Biochemist: The target is a Bacteroidales protein annotated as containing a co-chaperone DjlA N-terminal domain, and the binder is a nanobody.

Target: MITFTEQEKAVIMLGTASITEADGYGQEPTPEEMKFVQFVQRAIKPTQTAYQLFQNYFHNPVSAYSQIKNISIAKKRMIKTFFVYMCTCDGPINEGEQQALDLLDTLCDFPYMSMGEIENEYKMFFGL

Starting nanobody: QVQLVESGGGLVQAGGSLRLSCVVSGSNLEFSRTGWYRQAPGKQRELVAAILMAGRTKYVDSVKGRFTISKDNAKKTVYLQMNSLKPEDTADYFCNLLDYSDFYQLVWGQGTQVTVSS

Modelled complex:
Amino acid sequence: MITFTEQEKAVIMLGTASITEADGYGQEPTPEEMKFVQFVQRAIKPTQTAYQLFQNYFHNPVSAYSQIKNISIAKKRMIKTFFVYMCTCDGPINEGEQQALDLLDTLCDFPYMSMGEIENEYKMFFGL
Amino acid sequence: QVQLVESGGGLVQAGGSLRLSCVVSGSNLEFSRTGWYRQAPGKQRELVAAILMAGRTKYVDSVKGRFTISKDNAKKTVYLQMNSLKPEDTADYFCNLLDYSDFYQLVWGQGTQVTVSS
């Protein structure tokens, strides 16, 4: 079972917030997006430390993403899965979301993953 | 409970100004996305302006240069300064808040009416 450090949890929270803002503005967050982020937060169980780290990075999130460049490939695959699944949970990935995912790929140094791998990783983490 | 209360709407002549306020209680405004939306009769609600992560602001094209969104974290208040008002700005104006640090709770205010007469 993959468990995350409080730093990694804060990065996950920042990444999902960044993706929420990439959905294009003029749109409310969808119920599916909100449910998915809530699901991830309940699963990773951030403590007050993760919330404090999230707050410290909130005004400069790029610096947070560098903190996970050197974590294990297994953790990187799972974090990327959360970000990609968030974009697909309510329909096709739009241009703003794709740009956000591409940037996160670079900043976090994520491995390549096919959509089939994303789905399998998602099911493994949530015991589906 | 998170509550949002808008104020500052009313009747104003074209070319005039209004300042809308949205007082937030029960939430952490600093670490949230917040914005102003409007809905004219018979139309869908549309974004007017937002304050995003890292203090970035976004505006719909029709209000750029005329409207300014701001917030005061100490007073837990979000503002919309509306200048050079036009009849097409007539709508119900709503604020909302999405708290990134509290399970992504999205909360809406009840709205304040703005009417711009020619």

Where do they meet?

Structural biologist: On a group of target helices and the loop from Gly24 to Pro29, numbering each chain sequentially rather than by an antibody scheme. Every structure and outcome here is computed, not measured.

Biochemist: The first candidate changes binder Leu98 to Tyr and Tyr104 to Arg, both in CDR3. Leu98 touches target Pro29; Tyr104 hydrogen-bonds to target Thr16 and Ala17 and contacts Thr20 and Val37. Would the predicted grip be firmer?

Structural biologist: No, about as firm as before. Tyr98 adds target Met34, while Arg104 keeps Val37 and hydrogen-bonds to Met13, Thr16, Gln38 and Gln41. Its long side chain may substitute for the ring. The starting design remains the parent sequence, our best so far.

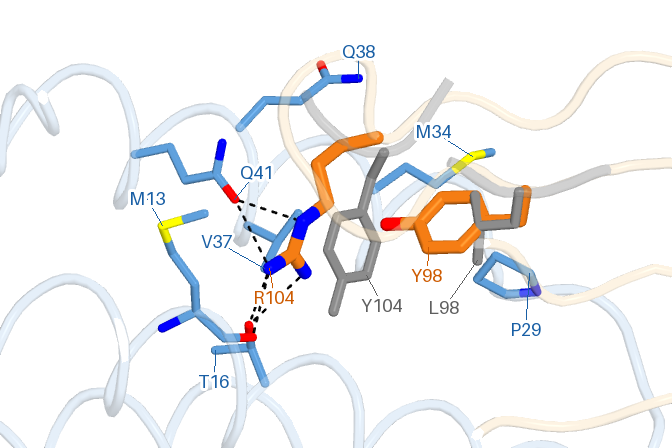
Leu98 to Tyr and Tyr104 to Arg near target Thr16, Pro29, Met34 and Gln41, with old side chains gray, new ones orange and target residues blue. In every panel, a dashed line is a polar contact in that particular model; a bond that most other predictions lack is treated as absent in the text.

Biochemist: True or false: at those same positions, Leu98 to Phe with Tyr104 to Ser weakens predicted binding.

Structural biologist: True, greatly. Phe98 trades target Pro29 for Met34, and Ser104 only grazes Gln38. Serine probably leaves the tyrosine's space empty, though either mutation could contribute.

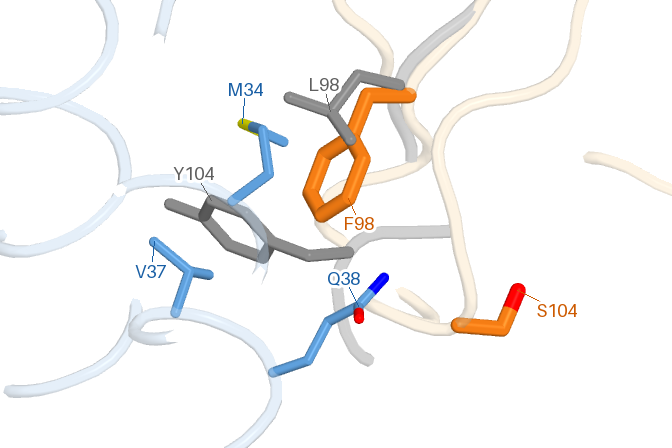
Leu98 to Phe and Tyr104 to Ser near target Met34, Val37 and Gln38, with the old binder laid onto the new pose.

Biochemist: Binder Leu52, in CDR2, rests against target Glu21. Summarise the predicted consequence of Leu52 to Lys.

Structural biologist: Reduced binding. Lys52 hydrogen-bonds to that glutamate's backbone but forms no salt bridge, and binder Met53 loses target Ala17. The charge may disturb local packing without earning an ion pair.

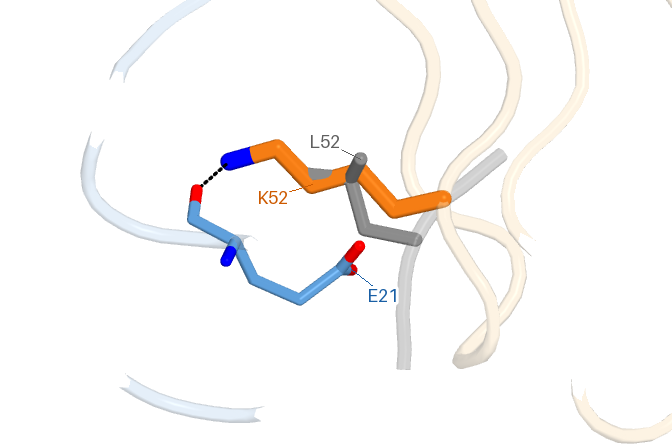
Leu52 to Lys beside target Glu21.

Biochemist: Does Leu52 to Arg, at the same contact, impair predicted binding?

Structural biologist: Yes, it does. Arg52 hydrogen-bonds to the backbone of target Glu21 and Asp23, but binder Met53 loses target Ala17 and Pro61. Compact, uncharged leucine seems to fit better, so it stays.

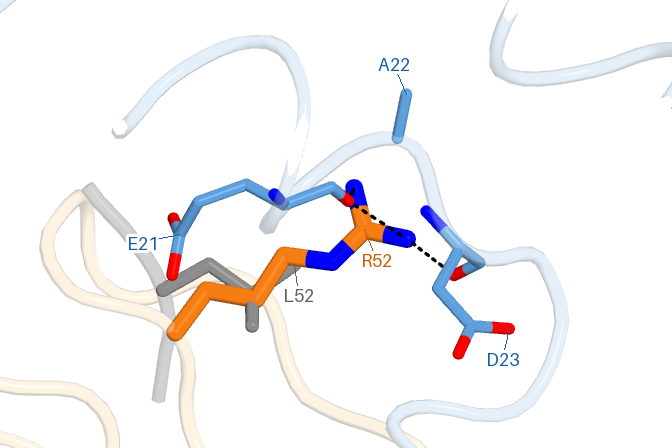
Leu52 to Arg beside target Glu21, Ala22 and Asp23.

Biochemist: Binder Tyr104 to Phe removes the hydroxyl from the residue bonded to target Thr16 and Ala17. Would the modelled hold be firmer?

Structural biologist: Yes, firmer. Phe104 gives up those bonds, contacts target Ala17, Thr20, Pro29, Met34 and Val37, and hydrogen-bonds through backbone to Gln38. Binder framework Tyr37 also gains bonds to target Glu28. The largely nonpolar pocket probably values bulk above the hydroxyl. Phe104 enters the parent sequence.

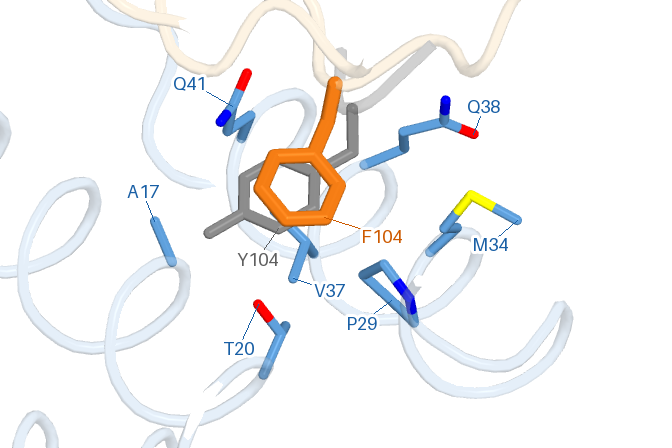
Tyr104 to Phe among target Ala17, Thr20, Pro29, Met34, Val37 and Gln38.

Biochemist: Binder Leu98 still touches target Pro29. True or false: Leu98 to Ile weakens predicted binding.

Structural biologist: False; it barely shifts. Ile98 contacts target Met34 instead, apparently exchanging one hydrophobic contact for a comparable one. Leucine stays.

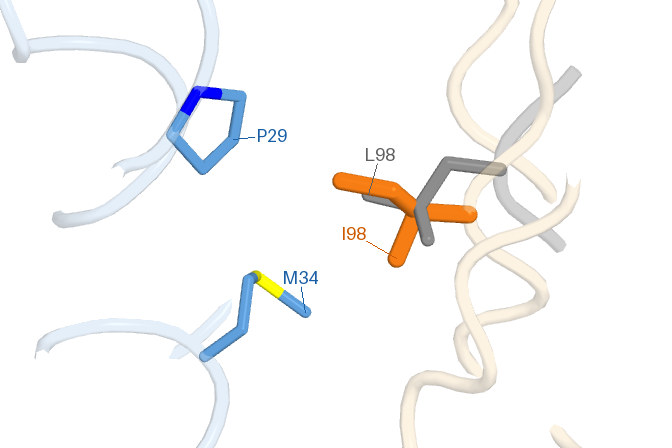
Leu98 to Ile near target Pro29 and Met34.

Biochemist: Summarise the prediction for binder Leu52 to Trp with Leu98 to Arg. Leu52 now contacts target Glu21 and Gly26, and Leu98 contacts Pro29.

Structural biologist: Sharply reduced binding. Trp52 keeps only Glu21, Arg98 moves to Met34, and binder Met53 again loses target Ala17. Crowding at 52 and charge on a nonpolar patch at 98 are both plausible causes.

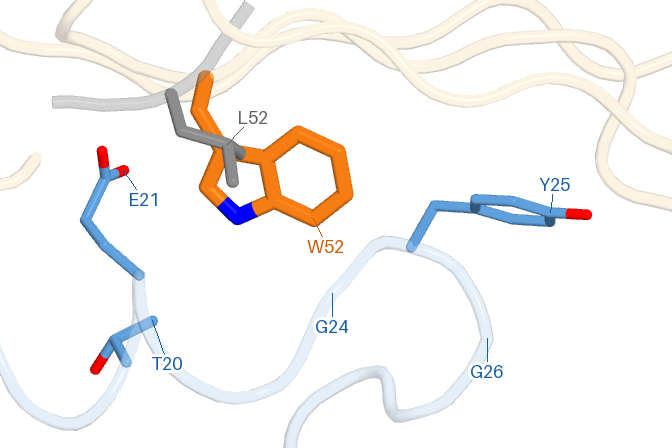
Leu52 to Trp near target Thr20, Glu21, Gly24, Tyr25 and Gly26.

Biochemist: Binder Ser32, in CDR1, just brushes target Phe58. Does Ser32 to Lys impair predicted binding?

Structural biologist: Yes, severely. Lys32 finds no stable partner, and binder Glu30 loses its hydrogen bond to target His59. The contacts don't explain so large a drop; perhaps the loop's shape needs a small residue.

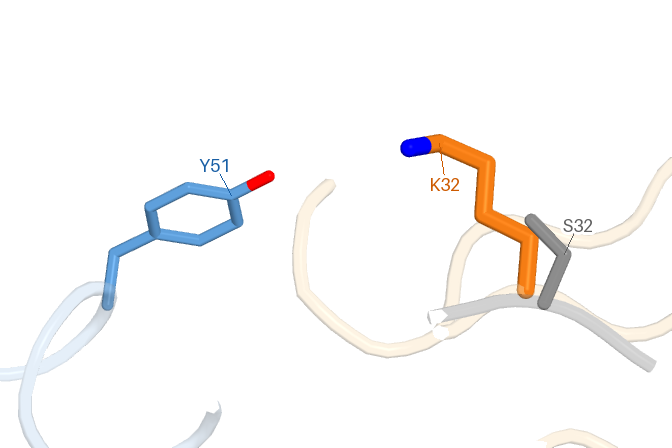
Ser32 to Lys, shown with target Tyr51.

Biochemist: In CDR3, binder Asn96 grazes target Glu28, while Tyr100 hydrogen-bonds to Glu21 and contacts Ala17, Phe54 and Phe58. Would Asn96 to Ile with Tyr100 to Trp tighten the predicted hold?

Structural biologist: No, it loosens. Ile96 remains marginal, and Trp100 keeps only target Ala17 and Phe54. Losing the tyrosine's bond to Glu21 is a likely cause, though the mutations aren't separated.

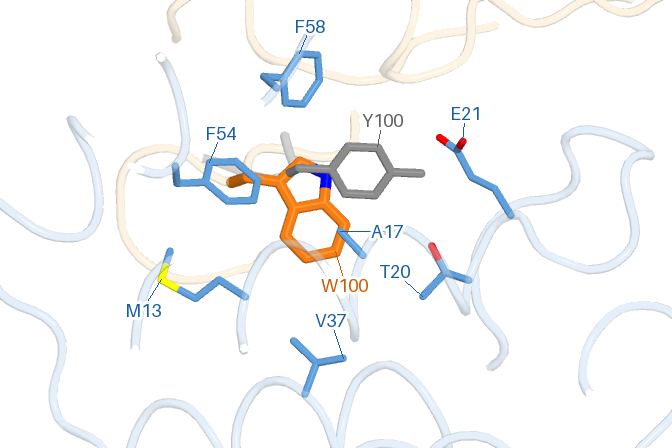
Tyr100 to Trp among target Ala17, Thr20, Glu21, Phe54 and Phe58.

Biochemist: True or false: replacing that same ring alone, Tyr100 to Asp, weakens predicted binding.

Structural biologist: True. Asp100 retains only target Phe54. It lacks the ring's packing surface and brings negative charge toward target Glu21, both probably costly.

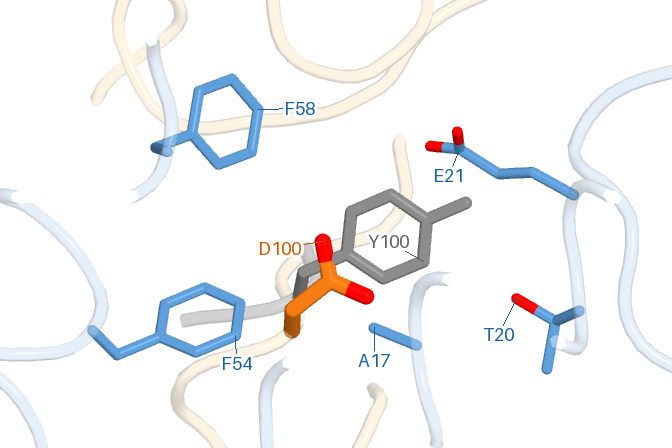
Tyr100 to Asp near target Ala17, Glu21, Phe54 and Phe58.

Biochemist: Summarise the prediction for binder Tyr100 to Trp with Leu106 to Phe. The tyrosine has those same partners, and Leu106, in CDR3, contacts target Glu28 and Met34.

Structural biologist: Greatly reduced binding. The binder cannot be placed reliably, so no new contacts can be trusted. Two larger side chains may overfill the interface, but that is a guess. The parent sequence stands.

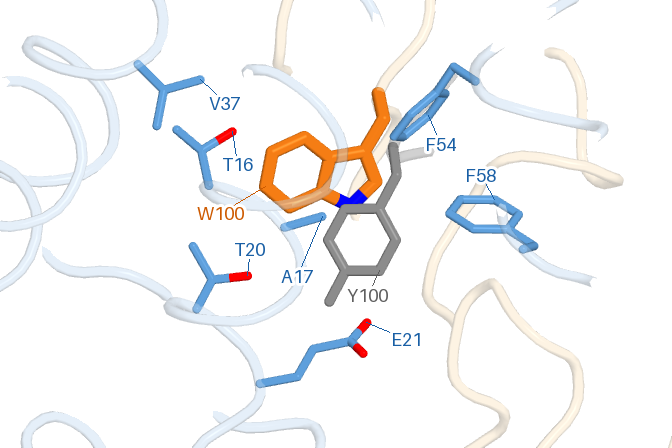
Tyr100 to Trp, shown with target Ala17, Glu21, Phe54 and Phe58.

Biochemist: In CDR2, binder Ala54 has no stable contact, and Arg56 forms a salt bridge with target Glu21. Does Ala54 to Tyr with Arg56 to His impair predicted binding?

Structural biologist: No, it improves it. Binder Tyr54 lies against target Phe58 and hydrogen-bonds to its backbone, while His56 makes no lasting contact. The new ring may outweigh the lost salt bridge, though neither mutation is seen alone. Both join the parent sequence.

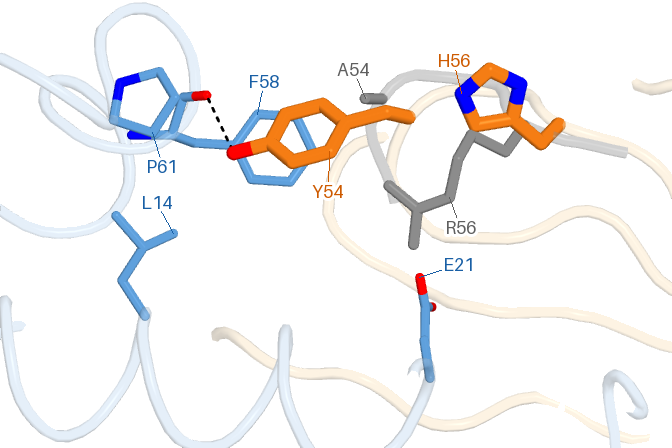
Ala54 to Tyr and Arg56 to His near target Leu14, Glu21, Phe58 and Pro61.

Biochemist: Binder Phe104 now contacts target Thr16, Ala17, Val37 and Gln41 and bonds to Gln38, which neighbouring Gln105 skims. Would Phe104 to Tyr with Gln105 to Leu give a firmer predicted hold?

Structural biologist: No, about the same. Tyr104 hydrogen-bonds to target Thr16, Ala17 and Thr20, and Leu105 has no settled contact. Either ring seems workable here, so phenylalanine's earlier advantage may depend on context. Neither mutation is kept.

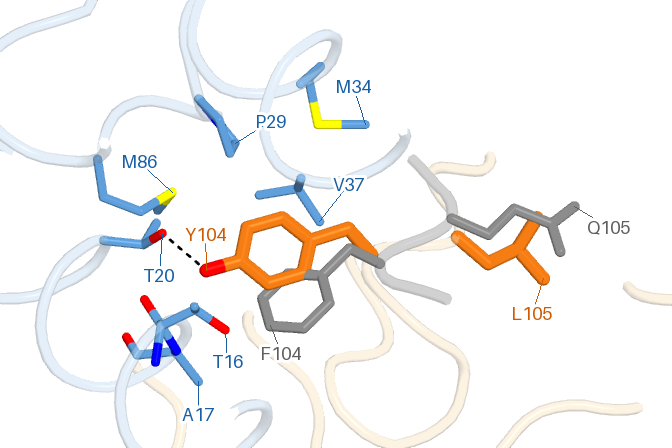
Phe104 to Tyr and Gln105 to Leu near target Thr16, Ala17, Thr20 and Val37.

Biochemist: Binder Lys58, in CDR2, touches target Gly26, and Ser101, in CDR3, touches target Phe54. True or false: Lys58 to Arg with Ser101 to Asn weakens predicted binding.

Structural biologist: False, it strengthens. Arg58 keeps Gly26, adds Tyr25 and hydrogen-bonds to the Gly24 backbone, while Asn101 keeps target Phe54. Arginine's broad guanidinium group may suit the exposed loop, but the gain belongs to the pair. Both enter the parent sequence.

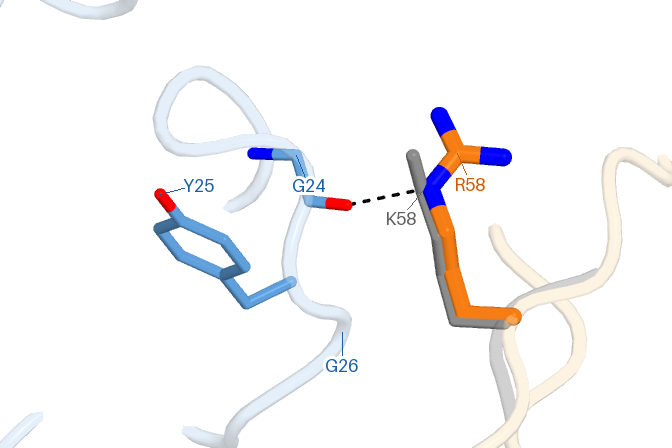
Lys58 to Arg beside target Gly24, Tyr25 and Gly26.

Biochemist: Binder Tyr54 both touches and hydrogen-bonds to target Phe58. Summarise the predicted effect of Tyr54 to Phe.

Structural biologist: Reduced binding. The ring keeps target Phe58 and adds Pro61, but the backbone hydrogen bond disappears. Here the hydroxyl appears to matter, so tyrosine stays.

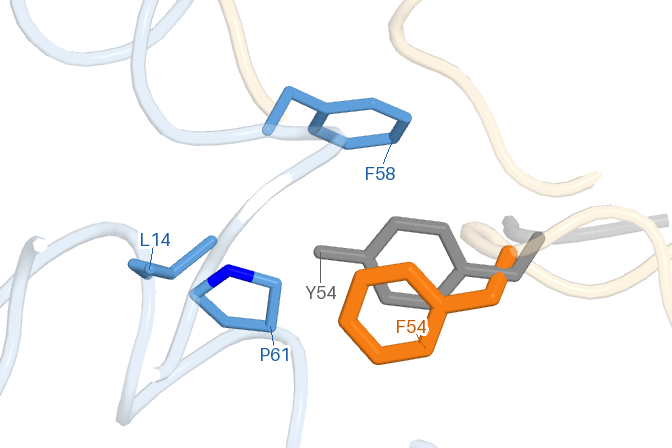
Tyr54 to Phe near target Leu14, Phe58 and Pro61.

Biochemist: Does binder Tyr54 to Asp with Leu98 to Tyr impair predicted binding? Tyr54 holds target Phe58, and Leu98 now contacts Pro29 and Met34.

Structural biologist: Yes, heavily. Asp54 loses target Phe58 and sits near the like charge of Glu21, while Tyr98 contacts Thr20 and Pro29. Repulsion and the missing ring are the likelier causes, since Tyr98 appeared in an earlier neutral pair, though neither is isolated.

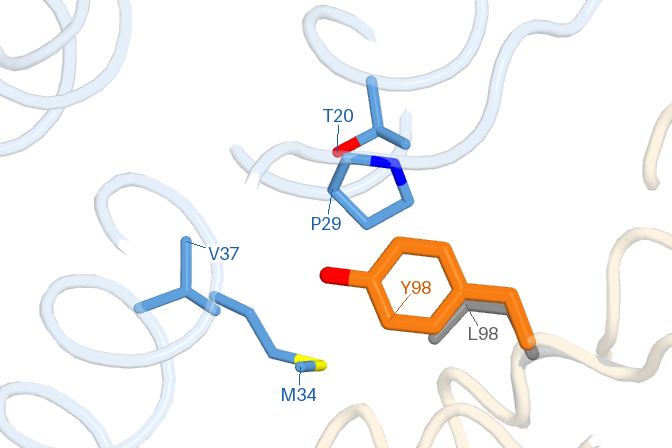
Leu98 to Tyr near target Thr20, Pro29, Met34 and Val37.

Biochemist: Which design is best overall?

Structural biologist: The one carrying Ala54 to Tyr, Arg56 to His, Lys58 to Arg, Ser101 to Asn and Tyr104 to Phe. Its predicted binding is far better than the starting nanobody's, and its modelled interface is confident.

Final sequence: QVQLVESGGGLVQAGGSLRLSCVVSGSNLEFSRTGWYRQAPGKQRELVAAILMYGHTRYVDSVKGRFTISKDNAKKTVYLQMNSLKPEDTADYFCNLLDYNDFFQLVWGQGTQVTVSS

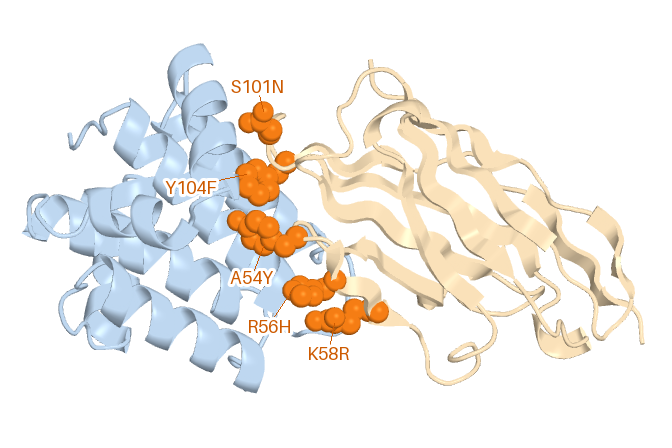
The whole final complex, with the target pale blue, the binder pale orange and side chains that differ from the start as orange spheres.

Biochemist: What does this target want from a binder?

Structural biologist: The predictions favor three aromatic anchors. Binder position 104 takes phenylalanine, or in some contexts tyrosine, against target Thr16, Ala17 and Val37. Position 100 prefers tyrosine, contacting target Ala17 and Phe54 while bonding to Glu21. Position 54 also prefers tyrosine, whose hydroxyl appears to secure the backbone of target Phe58.

Around them, the predictions favor leucine at binder 52 beside target Glu21, leucine or isoleucine at 98 by Pro29 and Met34, and serine at 32. Arg58 on the target's loop is favored together with Asn101. Binder Phe31, Met53 and Phe103 add helix packing, and framework Tyr37, Leu47 and Trp108 meet the loop, though none of these six is varied.

They disfavor acidic residues near target Glu21, long basic residues at binder 52 and lysine at 32. Tryptophan at 52 or 100 and serine at 104 also fare poorly, although only ever alongside another mutation.